Scientist: The starting design is a nanobody against a STAS/SEC14 domain-containing protein from Adhaeribacter.

Target: MSYKLNLTLVYSSEFIKIEADREQDYLLATWLQQPTSATFREQLQWVTDYALANHINKALFDIRERAYLEVVDQNWLMREIMPLFKENNLRFAYLISKTTLAAMDIFRIQAAVEANMPGKNQMELNTFLNKDEAINWLMQTR

Nanobody: QVQLVESGGGLVQAEGSLRLSCLVSGDTIENAIIGWYRQAPGKQREFVARISRSGKLNYADSVRGRFTISKDNSKKTLYLQMGSLQPEDTAVYYCRLISKGAYWGQGTQVTVSS

Modelled complex:
């Protein structure tokens, strides 16, 4: 399937750049450097609020510059953020580098998504080293 | 302009009950995520209860069985019925709406004395 994305910058800080294509219900969040725990939660809450308010159902998280998350932040993400998207049929992708390939937070989050797949309204998650492959997967017809 | 105004807070004795209301103006609550959060002094704001866009109810473990969330779409009002209150429930309670934007109320104080 071919696609064309018309990205508009909707938020920018020292730590994250957020771009969206509202017609495709698509969001690109690019981490620019490794955040502290407080910054991660603050910035991810902003992305979450935007995505929910605008009915975003496809998201690419470029985390090549955010190497890891503290366990308490992983727990927070799974407990407080992921459940908000259960009715959105959210499909999201991580874009990683080889340096982040063994990051345990990705595998924990993927396992949590897979464990909660019994219904028709479910989250989908994949991880990619190549941005074009991530976008192709995100844009596939369901 | 969207506004959320909480009411119904106050001082109550342990094991008592209280009902909070949140009046929403400037938007509908029918197809929105709407809920309650609370913040005790020196602590992070935490989730209490939520009604999803489809009407499903979710509760924090600490309040399940004691609190009941509900809403009236025609009155644009969200409610929280709080029962079996304990001193640990003392906090400022905030209404939160996610509709065409994300909004917080100004909060209402609930104080539970022993």
């Amino acid at each position: 399937m071919s696609y064309k994305l018309n990205l508009t910058l909707v938020y920018s800080s020292e730590f994250i750049k957020i771009e969206a294509d509202r017609e495709q219900d698509y969001l690109l969040a690019t981490w620019l450097q490794q955040p502290t725990s407080a910054t991660f939660r603050e910035q991810l809450q902003w992305v979450t609020d935007y995505a929910l308010a605008n009915h975003i159902n496809k998201a690419l998280f470029d985390i090549r510059e955010r190497a890891y998350l503290e366990v308490v932040d992983q727990n927070w993400l799974m407990r407080e953020i992921m459940p908000l998207f259960k009715e959105n049929n959210l499909r999201f992708a991580y874009l990683i580098s080889k340096t982040t390939l063994a990051a345990m937070d990705i595998f924990r989050i993927q396992a949590a998504v897979e464990a909660n797949m019994p219904g028709k309204n479910q989250m989908e998650l994949n991880t990619f080293l190549n941005k074009d492959e991530a976008i192709n997967w995100l844009m596939q017809t369901r | 302009q969207v506004q959320l105004v909480e009411s119904g807070g106050g001082l109550v004795q342990a094991e008592g009950s209280l009902r909070l209301s949140c009046l929403v103006s400037g938007d509908t609550i029918e197809n929105a995520i709407i809920g309650w959060y609370r913040q005790a002094p020196g602590k992070q704001r935490e989730f209490v209860a939520r009604i999803s866009r489809s009407g499903k109810l979710n509760y924090a473990d600490s309040v399940r069985g004691r609190f009941t969330i509900s809403k009236d779409n025609s009155k644009k009002t969200l409610y929280l019925q709080m029962g079996s209150l304990q001193p640990e429930d003392t906090a400022v309670y905030y209404c939160r709406l996610i509709s065409k934007g994300a909004y917080w109320g100004q909060g209402t104080q609930v104080t539970v004395s022993s």

With each chain numbered sequentially, how does it sit?

Colleague: The structures and effects on binding here are a model's predictions, presumably reasonable but not measured. The nanobody's Ile33 in CDR1 rests on the target's helical Leu52. In CDR2, Arg50 lies against target Leu84, while Ser52, Arg53 and Ser54 hydrogen-bond to Glu87 in a target loop. In CDR3, Arg96 forms a salt bridge with target Asp49, and Ile98 and Ala102 lean on the same helix.

Scientist: The first round changes serine 52 to phenylalanine. What does trading its hydrogen bond to the target's Glu87 for a ring do?

Colleague: It comes out ahead in the prediction and becomes the working design. Phe52 spreads over target Pro83, Leu84, Lys86 and Glu87. Covering that partly nonpolar patch is probably worth more than the hydrogen bond.

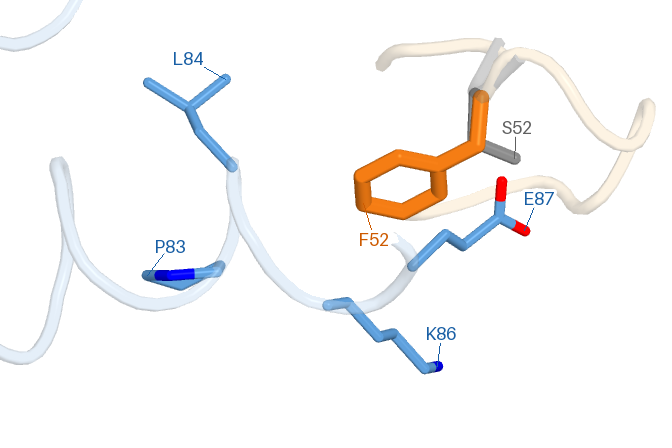
Serine 52 to phenylalanine beside target Pro83, Leu84, Lys86 and Glu87, with the old side chain gray, the new orange and the target's residues blue. Only one of the repeated predictions is pictured each time, with dashes for its possible hydrogen bonds; a bond that most other predictions lack is treated as absent in the text.

Scientist: Next come phenylalanine 52 to tryptophan, arginine 96 to glutamate and serine 99 to arginine. On the target, Phe52 covers that patch, Arg96 pairs with Asp49 and Ser99 grazes Ala53.

Colleague: This variant falls far behind, with no reliable predicted placement. Glu96 would face Asp49 with the same charge, a plausible cause, though either bulkier replacement could contribute.

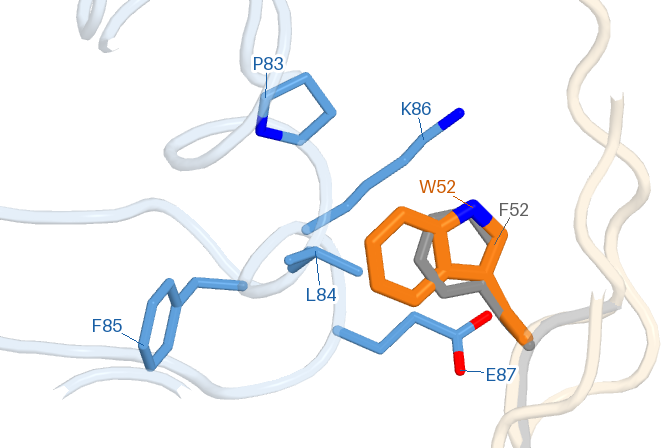
Phenylalanine 52 to tryptophan, overlaid on the earlier pose, with target residues Pro83 through Glu87.

Scientist: What about serine 54 to arginine alone? The serine hydrogen-bonds to the target's Glu87 through backbone and side chain.

Colleague: The prediction puts it far behind and cannot settle on a pose. Arginine near glutamate sounds attractive, but losing the serine's bond or adding bulk may be costly in this version of the loop.

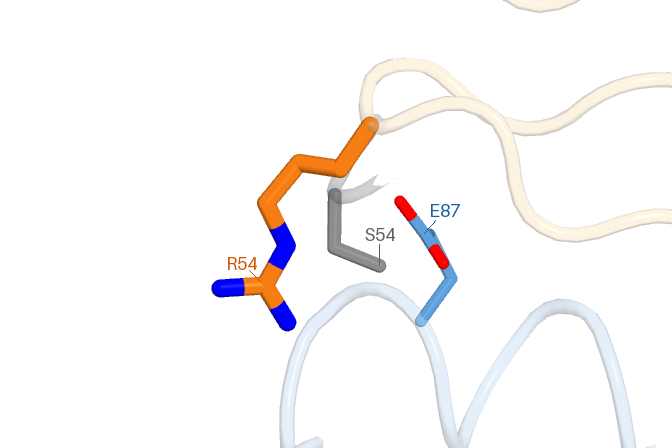
Serine 54 to arginine beside target Glu87.

Scientist: Then we have arginine 50 to isoleucine, arginine 53 to valine and serine 54 to methionine. Arg50 touches the target's Leu84, Arg53 its Leu52 backbone and His55, and Ser54 its Glu87.

Colleague: They come out far behind, without a dependable pose. Stripping three polar side chains, two of them positive, probably suits this acidic surface poorly, but their effects can't be separated.

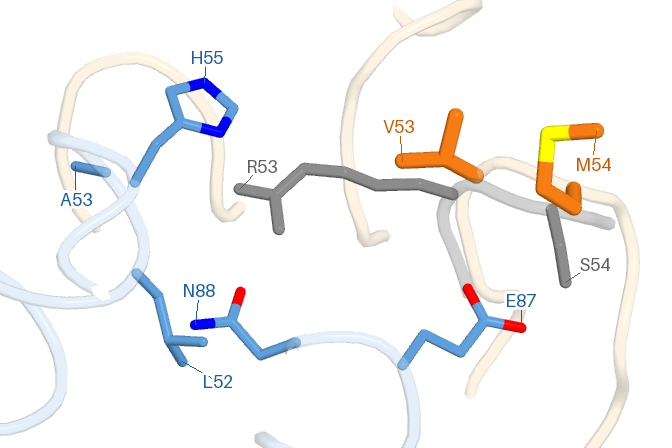
Arginine 53 to valine and serine 54 to methionine, overlaid on the earlier pose, with target Leu52, Ala53, His55, Glu87 and Asn88.

Scientist: This round combines phenylalanine 52 to methionine, serine 54 to arginine and arginine 96 to lysine. The old residues meet the target at the Leu84 patch, Glu87 and Asp49, respectively.

Colleague: The trio comes out ahead in the prediction, and all three carry forward. Met52 rests on target Leu84 and Glu87, Arg54 lies along Glu87 and keeps the backbone bond, and Lys96 preserves the salt bridge. The nanobody's Phe47 also reaches target Glu80, and Arg53 regains a backbone bond to Glu87. Since Arg54 fares badly alone, its company matters. Perhaps flexible methionine or smaller lysine lets the interface settle differently.

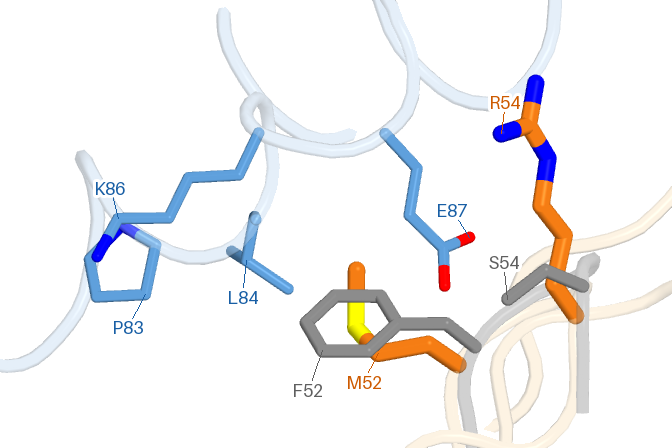
Phenylalanine 52 to methionine and serine 54 to arginine, with target Pro83, Leu84, Lys86 and Glu87.

Scientist: And arginine 54 to asparagine, where the arginine lies along the target's Glu87 and bonds to it by the backbone?

Colleague: That lands behind the working design. Asn54 still touches and hydrogen-bonds to Glu87, but the backbone bonds from nanobody positions 53 and 54 disappear. In this setting, arginine seems to hold the loop in better register.

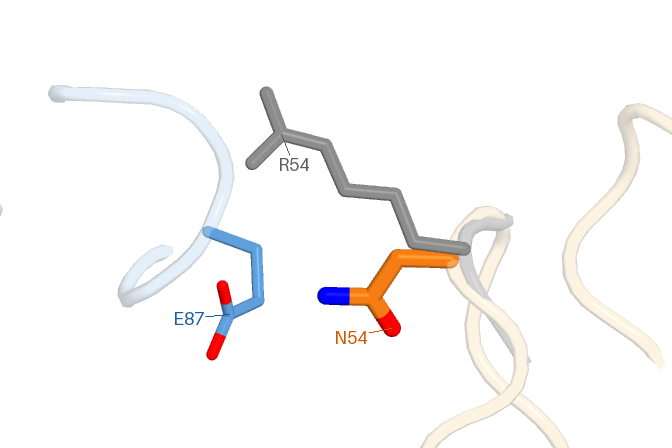
Arginine 54 to asparagine beside target Glu87.

Scientist: Now take isoleucine 33 to glycine, arginine 53 to lysine and arginine 54 to tyrosine. Ile33 rests on the target's Leu52, Arg53 bonds to its Leu52 and Glu87, and Arg54 holds Glu87 too.

Colleague: Together they finish far behind, and the predicted placement is unreliable. Glycine removes nonpolar cover from Leu52 while both arginines near Glu87 change, so any of the three could be responsible.

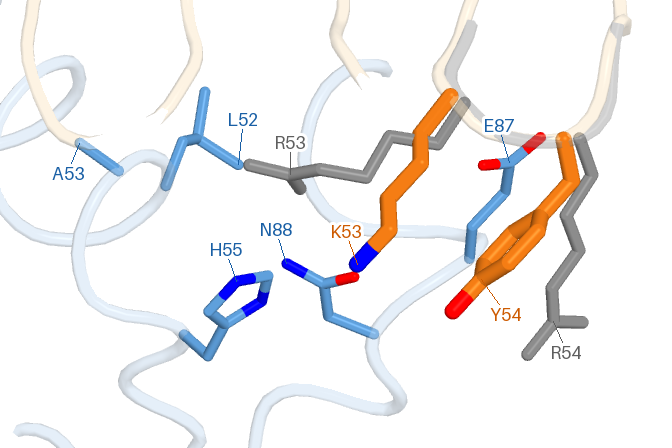
Arginine 53 to lysine and arginine 54 to tyrosine, overlaid on the earlier pose, with target Leu52, Ala53, His55, Glu87 and Asn88.

Scientist: How does lysine 56 to asparagine fare? The lysine only brushes the target's Glu87.

Colleague: It comes out about level, so the working design keeps lysine. Asn56 is just as peripheral, which suggests the charge there contributes little.

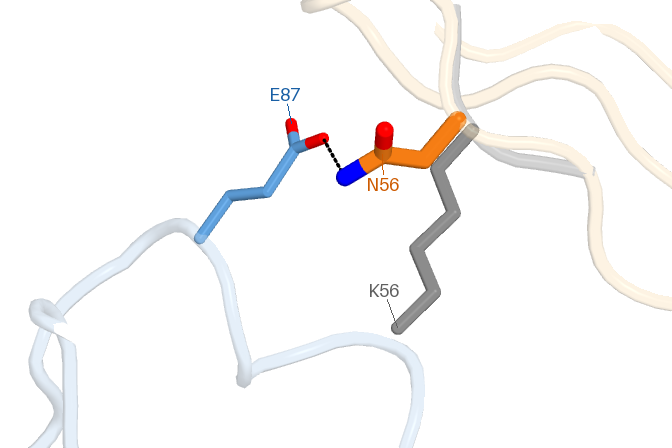
Lysine 56 to asparagine near target Glu87.

Scientist: Consider arginine 54 to asparagine, isoleucine 98 to leucine and alanine 102 to glutamate. Arg54 meets the target's Glu87, Ile98 its Asp49, Leu52 and Ala53, and Ala102 its Asp49.

Colleague: The prediction leaves this far behind, with no trustworthy pose. Asn54 already costs something alone. Glu102 would put a negative charge beside Asp49, which may deepen the loss, and leucine's share is unknown.

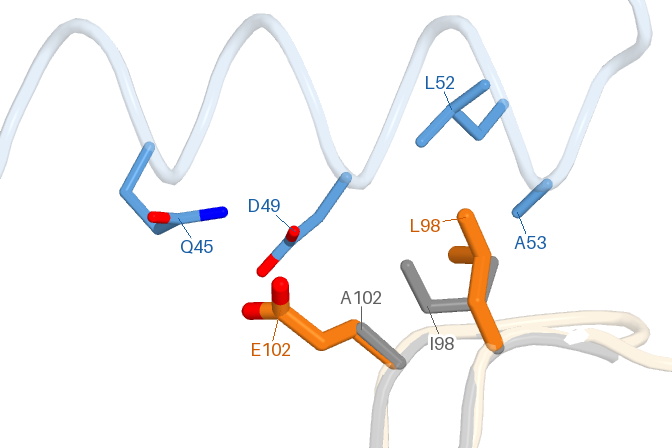
Isoleucine 98 to leucine and alanine 102 to glutamate, overlaid on the earlier pose, with target Gln45, Asp49, Leu52 and Ala53.

Scientist: What of arginine 53 to lysine, asparagine 58 to tyrosine and glycine 101 to methionine? Arg53 bonds to the target's Leu52 and Glu87, while Asn58 skims its Pro83 and Gly101 its Ala53.

Colleague: The set comes out far behind. Lys53 hydrogen-bonds to target His55 in place of both earlier partners, Tyr58 sits against Pro83, and Met101 still hardly reaches Ala53. Losing position 53's links may be the cost, though it isn't isolated.

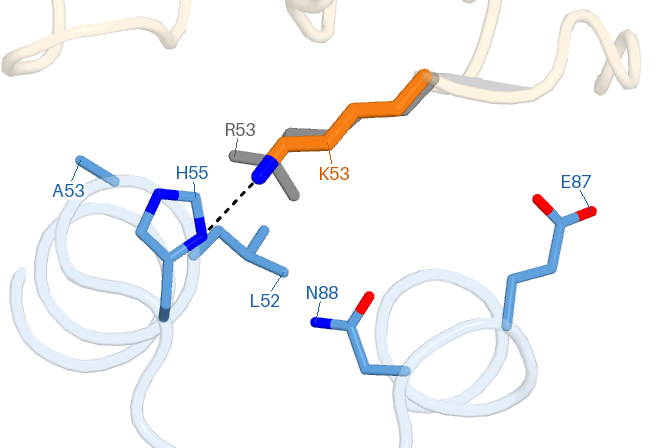
Arginine 53 to lysine, with target Leu52, Ala53, His55, Glu87 and Asn88.

Scientist: Suppose we change arginine 50 to aspartate. The arginine lies on the target's Leu84 and now hydrogen-bonds to its Glu80 backbone.

Colleague: It drops far behind in the prediction, with no clear pose. Aspartate is probably too short for those contacts, and brings negative charge toward Glu80.

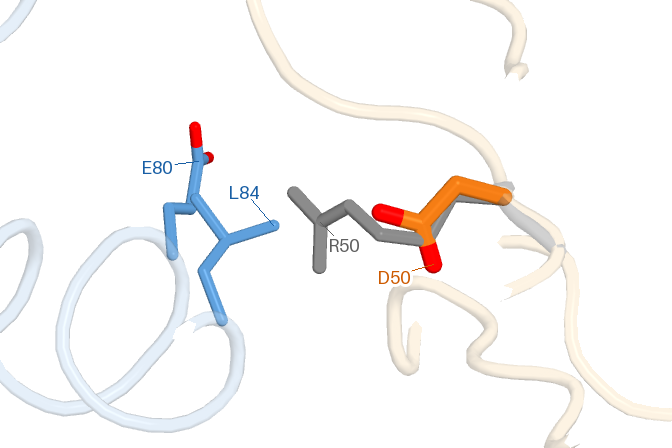
Arginine 50 to aspartate, overlaid on the earlier pose, with target Glu80 and Leu84.

Scientist: And arginine 50 to asparagine, a neutral replacement facing the same Glu80 and Leu84?

Colleague: That is also far behind and lacks a convincing pose. Repulsion alone therefore can't explain both results. The position likely needs arginine's reach, its positive charge or both.

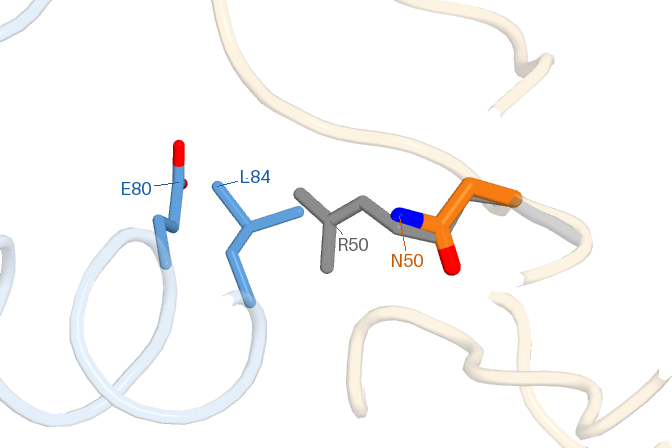
Arginine 50 to asparagine, overlaid on the earlier pose, with target Glu80 and Leu84.

Scientist: Another round changes asparagine 58 to glutamine. The asparagine scarcely reaches the target's Pro83.

Colleague: Glutamine comes out ahead and joins the working design. Gln58 nestles against Pro83 and hydrogen-bonds to its backbone. The extra methylene apparently brings the amide within range.

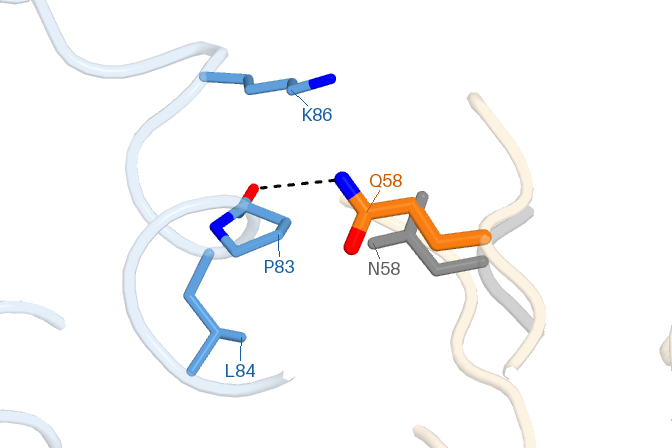
Asparagine 58 to glutamine, with target Pro83, Leu84 and Lys86.

Scientist: What happens with arginine 53 to tyrosine? Arg53 bonds to the target's Leu52 backbone and, through its own backbone, to Glu87.

Colleague: The prediction places it behind. Tyr53 keeps both bonds and adds contact with target His55, so the contacts don't explain the loss. The missing positive charge might matter.

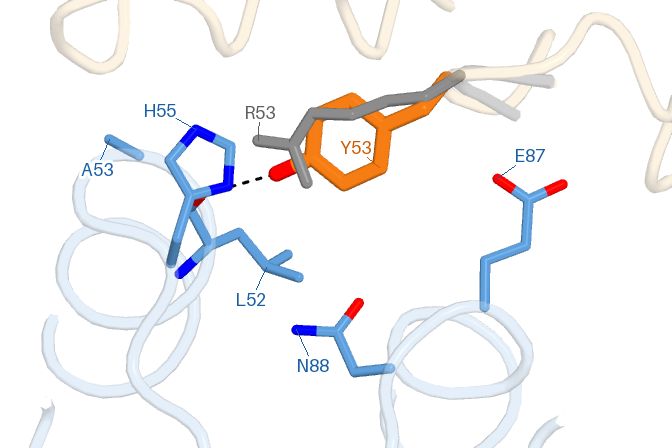
Arginine 53 to tyrosine, with target Leu52, Ala53, His55, Glu87 and Asn88.

Scientist: And lysine 96 to arginine, restoring the original residue? The lysine forms a salt bridge with the target's Asp49.

Colleague: It comes out far behind. The bridge survives and the nanobody's Arg53 picks up target His55, but Ile33 loses its contact with target Leu84, and Arg50 its bond to the Glu80 backbone. The larger charged group may nudge the nanobody off those contacts.

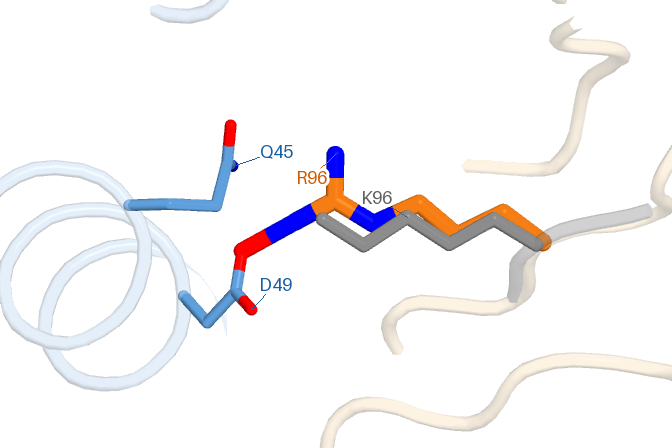
Lysine 96 to arginine, with target Gln45 and Asp49.

Scientist: Which design is best overall?

Colleague: The one carrying Met52, Arg54, Gln58 and Lys96. It comes out far ahead of the start in the prediction, with a confidently modelled interface.

Final design: QVQLVESGGGLVQAEGSLRLSCLVSGDTIENAIIGWYRQAPGKQREFVARIMRRGKLQYADSVRGRFTISKDNSKKTLYLQMGSLQPEDTAVYYCKLISKGAYWGQGTQVTVSS

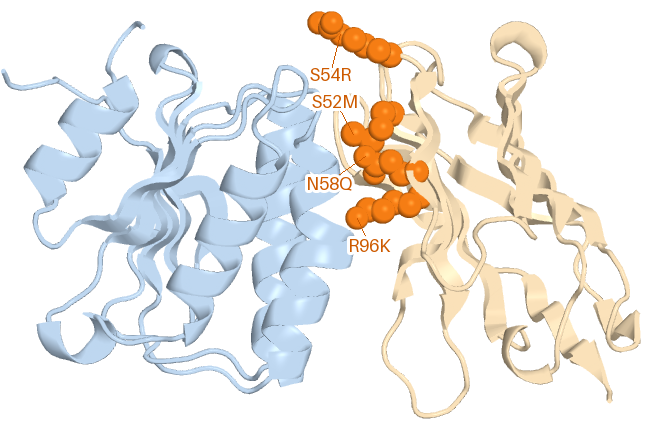
The whole final complex, with the target pale blue, the nanobody pale orange and the side chains that differ from the start as orange spheres.

Scientist: So what does this target want from a binder?

Colleague: The predictions favor nonpolar cover for its leucines and positive or hydrogen-bonding groups around its acidic residues. The nanobody's Ile33, Met52 and Ile98 cover target Leu52 and Leu84, though neither isoleucine is tested alone. Position 50 favors a long, positive arginine reaching the target's Glu80 backbone, and position 58 a glutamine reaching Pro83. Arginines at 53 and 54 suit the Glu87 loop, with Arg54 favored only in the company of Met52 and Lys96. In that setting, target Asp49 prefers lysine to arginine at 96.

The predictions argue against short side chains at 50, against replacing Arg53 and, less certainly, against acidic residues facing Asp49. One like-charge pairing remains untested, between the nanobody's Glu46 and target Glu80. Above all, they favor edits that preserve the backbone hydrogen bonds around the target's Leu52, Glu80 and Glu87.